# Designing a minibinder for a bacterial EVE domain

How can a small helical protein grip a surface made mostly of loops? This site on a bacterial EVE domain-containing protein mixes acidic side chains, exposed backbone and small nonpolar patches, and any polar group a binder covers needs a replacement for the water it loses.

Target sequence: MAYWLLKTEPTDYSYFDLERDGSTVWDGVNNSLALKYLRTMFQNDLALIYHTGKERQVIGVAEIISQPYADPALNDSKRVVVDVQAVQRVPQPVTLVQIKQDGKFTDFDLLRLPRLSVVPVSEFYWHCLIEKAELNLLKVSK

Starting binder, 65 residues: DEEIERRLDLLARLAARTMSPKQFRRALYAIARRRGYHSSNLPAYAAFVRRHYQRFLEYRAELQQ

All structures and binding effects here are computed, not measured, and may be mistaken. Each candidate mutates the reference, the best binder so far, and is compared with it.

## 1. K22G+R26N+Y29I+Y53N

Binder K22 and R26 pair with target aspartates, Y29 hydrogen-bonds to target D71, and Y53 touches target A73. Would K22G+R26N+Y29I+Y53N make a stronger or weaker binder?

Much weaker, by prediction, with no reliable bound arrangement. Lost charges and rings may both matter, but their effects cannot be separated.

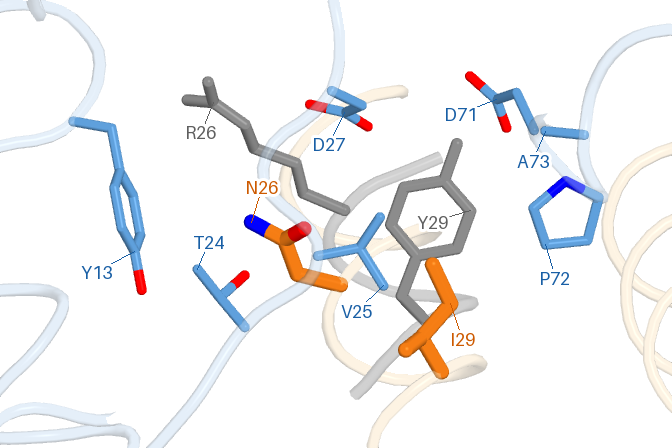
Y29I and R26N near target Y13, D27 and D71, with old side chains gray, new ones orange and target residues blue. Each close-up shows one of several predicted models, with close polar atoms joined by dashes; the discussion ignores those that don't recur across predictions.

## 2. R33L

Binder R33 forms a salt bridge with target D83 and a hydrogen bond with target S23. Does R33L favour or disfavour binding?

It disfavours predicted binding. L33 finds no lasting partner, although binder Y29 gains a hydrogen bond to target D27. The likely cost is the polar pairing that leucine cannot supply.

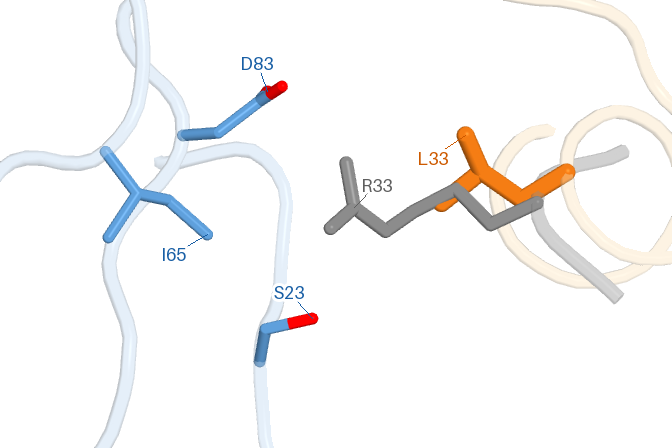
R33L beside target S23 and D83.

## 3. R33Y

R33Y replaces the same arginine, the partner of target S23 and D83. Does it tend to improve or spoil binding?

It is predicted to spoil it badly, leaving the binder's placement uncertain. Tyrosine can hydrogen-bond, but presumably cannot replace a flexible, positive side chain.

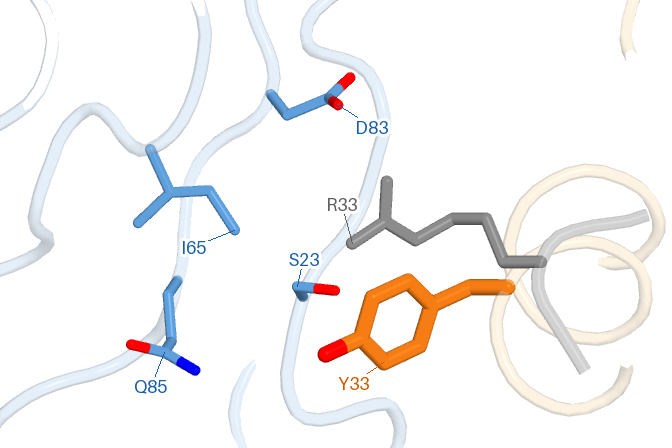
R33Y with target S23, D83 and Q85.

## 4. R25S+Y29V+L42A+Y45G

Binder R25 and Y29 touch target A73, while binder L42 and Y45 rest against target Y69. Say we introduce R25S+Y29V+L42A+Y45G: gain, loss or no real change?

A large predicted loss, with no dependable docking. All four side chains shrink, probably removing too much contact surface.

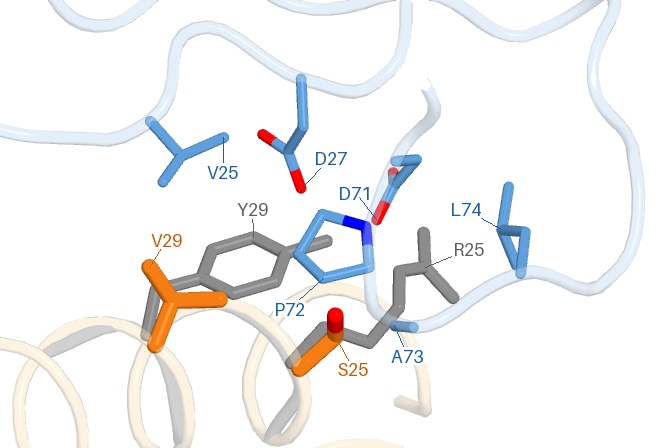
Y29V and R25S, overlaid on the reference pose, near target D27, D71 and A73.

## 5. L8M+S39P+L42P+V49A

Binder S39 and L42 touch target Y69, V49 meets target P72 and A73, and L8 has no steady contact. Does L8M+S39P+L42P+V49A compromise binding?

Yes, severely in the prediction, and no clear complex emerges. Proline at 42 may distort helix 3, though no mutation is tested alone here.

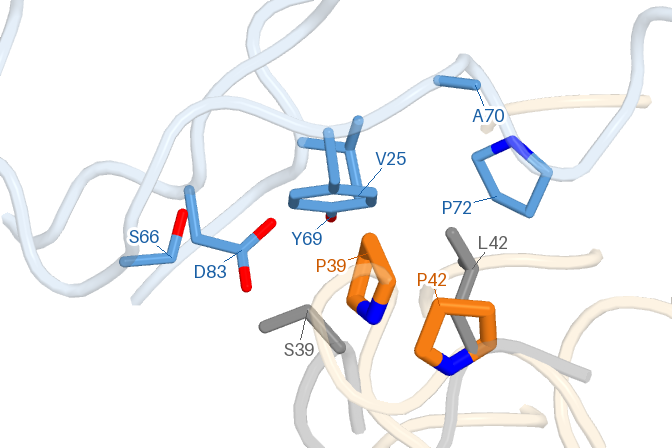
S39P and L42P, overlaid on the reference pose, near target Y69 and P72.

## 6. R25K+R26W+L42M+A46I

Binder R26 pairs with target D12 and D27; R25, L42 and A46 touch target A73, Y69 and P72, respectively. Is the binder stronger or weaker with R25K+R26W+L42M+A46I?

Far weaker, as modelled, and its position is unresolved. Lost salt bridges or crowding by larger side chains could be responsible.

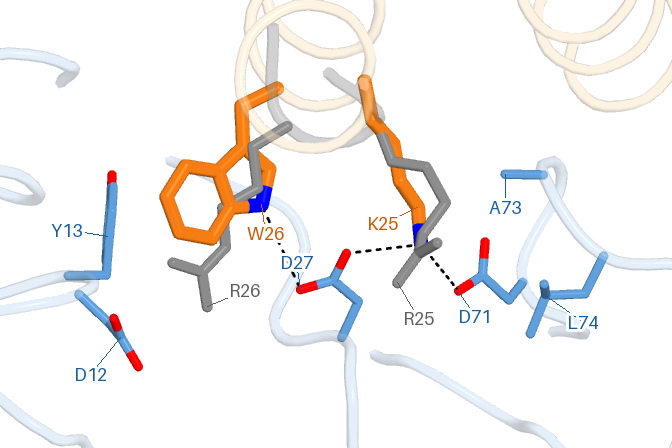
R26W and R25K near target D12, Y13 and D27.

## 7. Y45H

Binder Y45 lies against target Y69 and P72. Does Y45H favour or disfavour binding?

It strongly disfavours computed binding, with no trustworthy pose. Histidine's smaller, more polar ring probably covers these two target rings poorly.

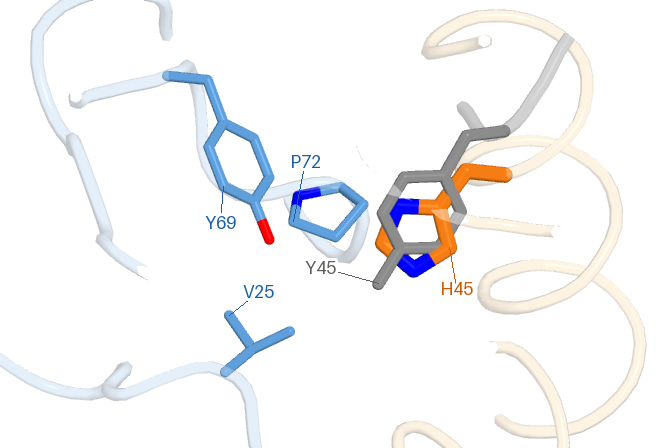
Y45H beside target V25, Y69 and P72.

## 8. A44P

Binder A44, in helix 3, makes no steady target contact. Would A44P improve or spoil binding?

The prediction suggests neither, so the reference stays. P44 also lacks a partner, which may explain the tolerance. New hydrogen bonds from binder Y29 and S39 to target D27 and D83 bring no evident benefit.

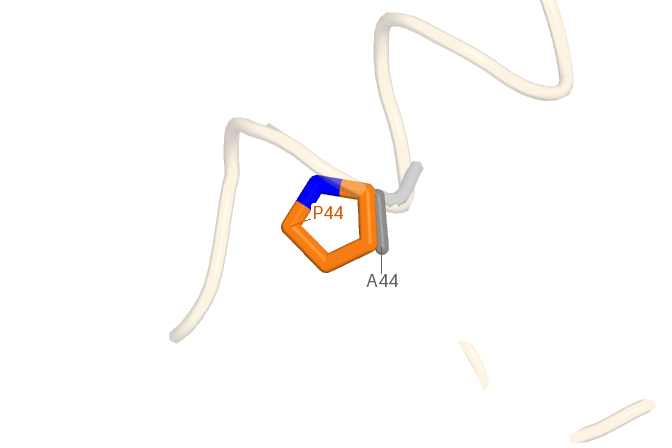
A44P, with no target residue close enough to draw.

## 9. R25M

Binder R25 leans on target A73. Say we make R25M: gain, loss or no real change?

A predicted loss, with the binding geometry in doubt. Methionine keeps a long side chain, so arginine's charge may be what suits this acidic surface.

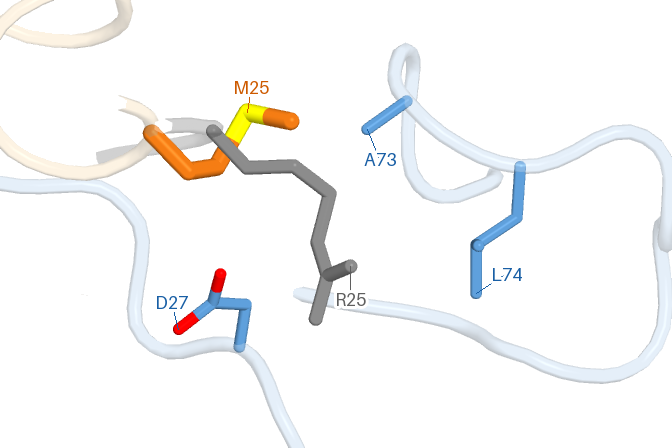
R25M near target D27, A73 and L74.

## 10. Y29K

Binder Y29 contacts target V25, D27, P72 and A73 and hydrogen-bonds to target D71. Does Y29K compromise binding?

Yes, predicted binding falls sharply, and no convincing fit is found. Despite the nearby acids, a positive charge apparently cannot replace tyrosine's broad ring and hydroxyl.

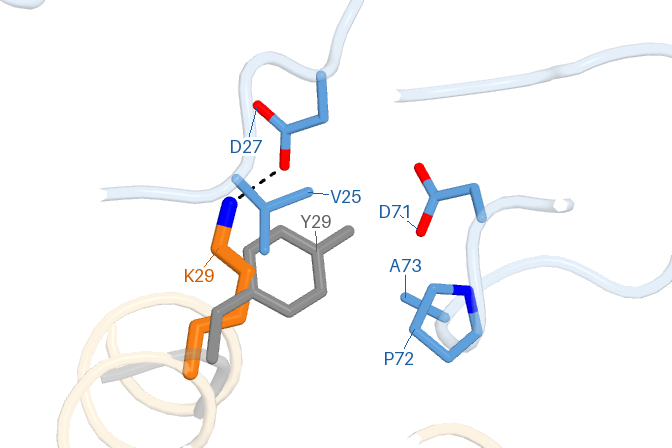
Y29K among target V25, D27, D71 and P72.

## 11. S39P

Binder S39, in the loop between helices 2 and 3, touches target Y69. Would S39P give a stronger or weaker binder?

Stronger, by prediction, and it becomes the reference. P39 keeps that contact, binder R33 moves its hydrogen bond from target S23 to Y69, and binder Y29 gains one to target D27. Proline may stiffen the loop in a useful shape. Candidate 5 therefore probably suffers from its other mutations.

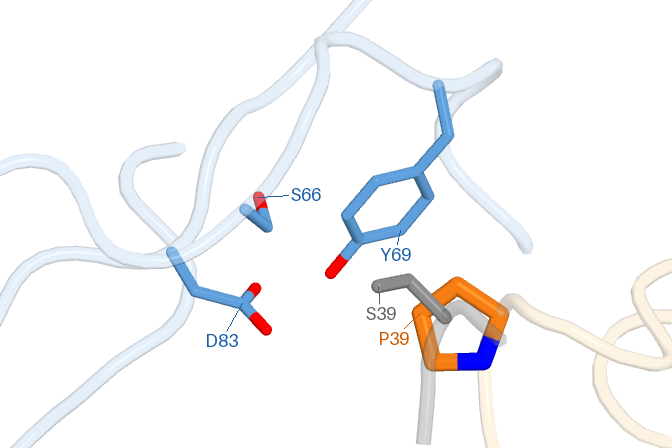
S39P beside target S66, Y69 and D83.

## 12. R26A+R33M+V49L+R50S

Binder R26 and R33 form salt bridges, V49 touches target P72 and A73, and R50 hydrogen-bonds to the target backbone at P72 and L74. Does R26A+R33M+V49L+R50S favour or disfavour binding?

It heavily disfavours modelled binding, leaving no secure placement. Removing three arginines from an acidic interface is a plausible cause.

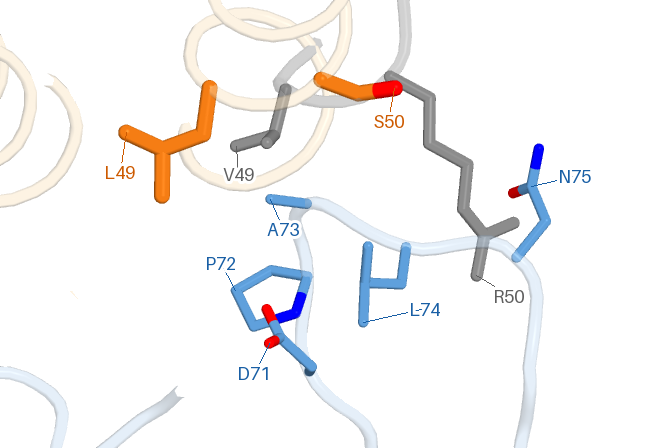
R50S and V49L near target P72, A73, L74 and N75.

## 13. L42Y

Binder L42 rests on target Y69. Does L42Y tend to improve or spoil binding?

It improves predicted binding and is carried forward. Y42 touches target Y69, A70 and P72 and hydrogen-bonds to the A70 backbone. The ring likely covers more of the loop while the hydroxyl anchors it.

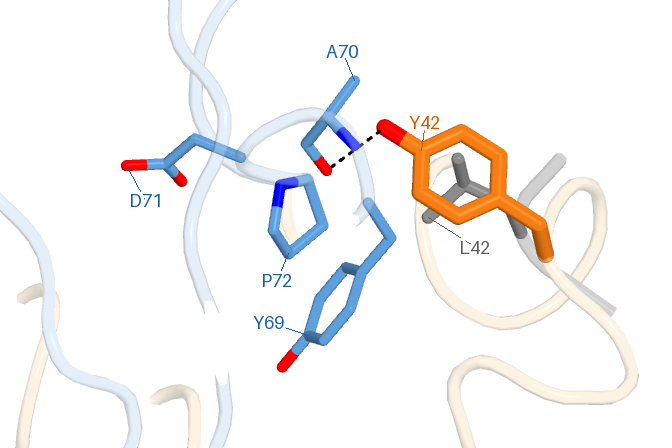
L42Y with target Y69, A70 and P72.

## 14. S20T+P39G+Y42L+Y45F

Binder P39 and Y42 touch target Y69, Y45 meets target P72, and S20 has no steady partner. Say we build S20T+P39G+Y42L+Y45F: gain, loss or no real change?

A large computed loss. G39 only grazes the target and L42 lacks the backbone hydrogen bond, although F45 contacts target V25, Y69 and P72. Binder Y29 also loses target D71 and P72. Undoing both earlier gains probably contributes, so Y45F cannot be judged alone.

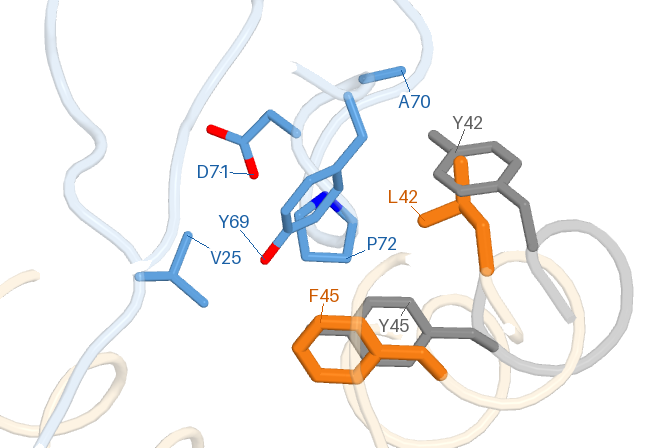
Y42L and Y45F near target V25, Y69, A70 and P72.

## 15. E5D+A27V+Q54E+E58A

Binder E5, A27, Q54 and E58 are helical residues without steady target contacts. Does E5D+A27V+Q54E+E58A compromise binding?

No, it strengthens predicted binding, and all four mutations join the reference. None of the new residues engages the target, though binder Y45 regains contact with target Y69. The contacts do not clearly explain the gain.

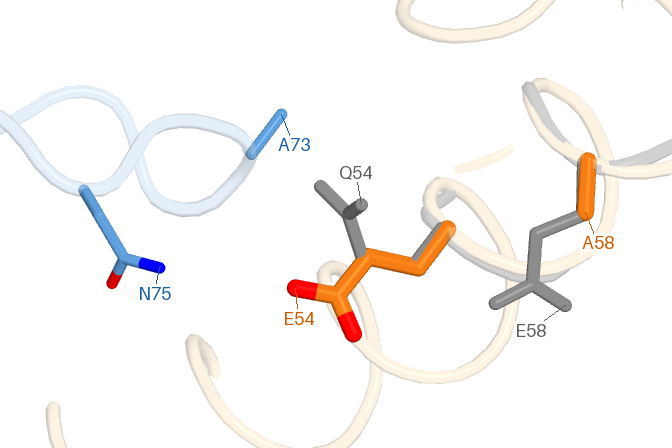
Q54E and E58A with target A73 and N75.

## 16. K22E+R26K+R33M+A46Y

Binder K22, R26 and R33 pair with target aspartates, and A46 touches target P72. Would K22E+R26K+R33M+A46Y make binding stronger or weaker?

Much weaker, as computed. E22 puts negative charge beside target D12, K26 keeps a salt bridge only to target D27, and M33 touches target D83 without pairing charges. Poorer electrostatics probably outweighs the new hydrogen bond from Y46 to the target's A70 backbone.

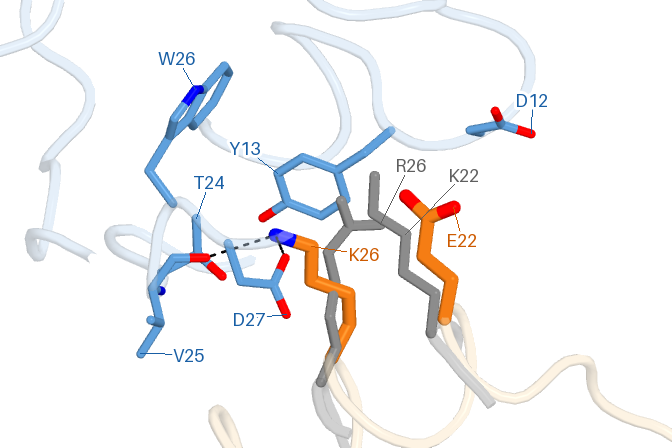
R26K and K22E near target D12, Y13 and D27.

## 17. Q23R

Binder Q23, in helix 2, has no lasting target contact. Does Q23R favour or disfavour binding?

It is predicted to do neither, and is not kept. R23 finds no partner, and binder Y45 loses contact with target Y69. Extra positive charge seems of little use away from the target's acids.

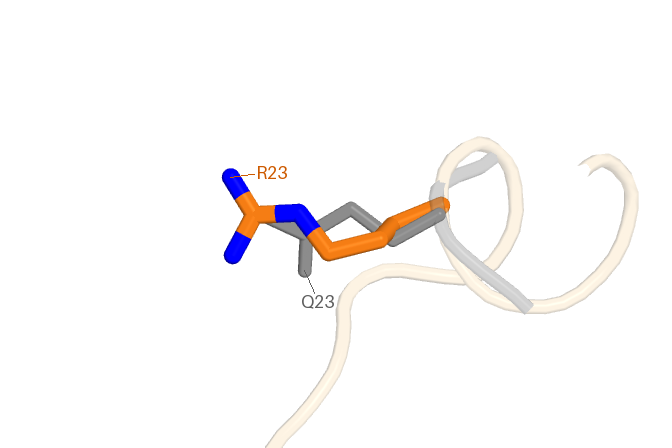
Q23R, with no target residue near enough to show.

## 18. R33P

Binder R33 pairs with target D83 and hydrogen-bonds to target Y69. Would R33P improve or spoil binding?

It greatly spoils predicted binding. P33 makes neither interaction and may also disrupt helix 2.

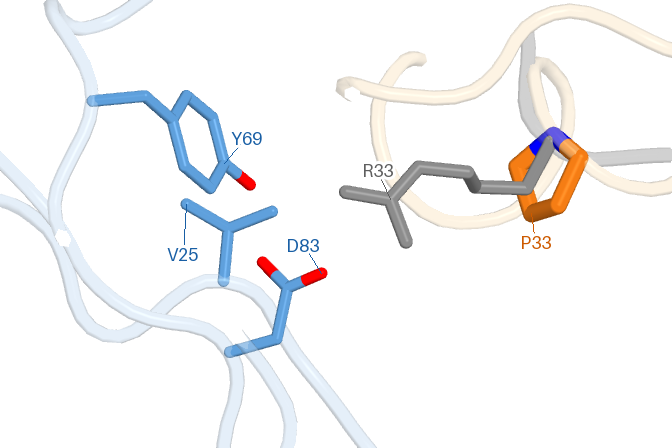
R33P near target V25, Y69 and D83.

## The final design and what this target wants

The best design is candidate 15, carrying E5D+A27V+S39P+L42Y+Q54E+E58A. It is predicted to bind far better than the start, with a confidently modelled interface.

Final sequence: DEEIDRRLDLLARLAARTMSPKQFRRVLYAIARRRGYHPSNYPAYAAFVRRHYERFLAYRAELQQ

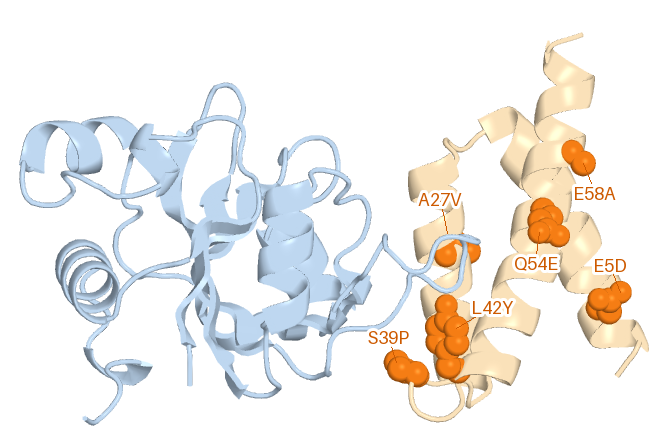
The final complex, with the target pale blue, the binder pale orange and side chains changed from the start as orange spheres.

The predictions favour positive side chains facing the target's aspartates: binder K22 and R26 at target D12, R25 and R26 at target D27, and R33 at target D83. Single mutations support arginine at 25 and 33, while the evidence for 22 and 26 comes from combined changes.

They also favour tyrosines at binder positions 29, 42 and 45, covering the target loop from Y69 to A73, with the first two adding hydrogen bonds. Proline suits binder loop position 39. Binder A46, V49, R50 and Y53 complete the contact with that target loop, R50 through hydrogen bonds to its backbone, though none is tested alone.

The predictions argue against neutralising the interface arginines, placing an acid beside target D12, replacing the central tyrosines with smaller or charged residues, and putting proline at helical positions that contact the target.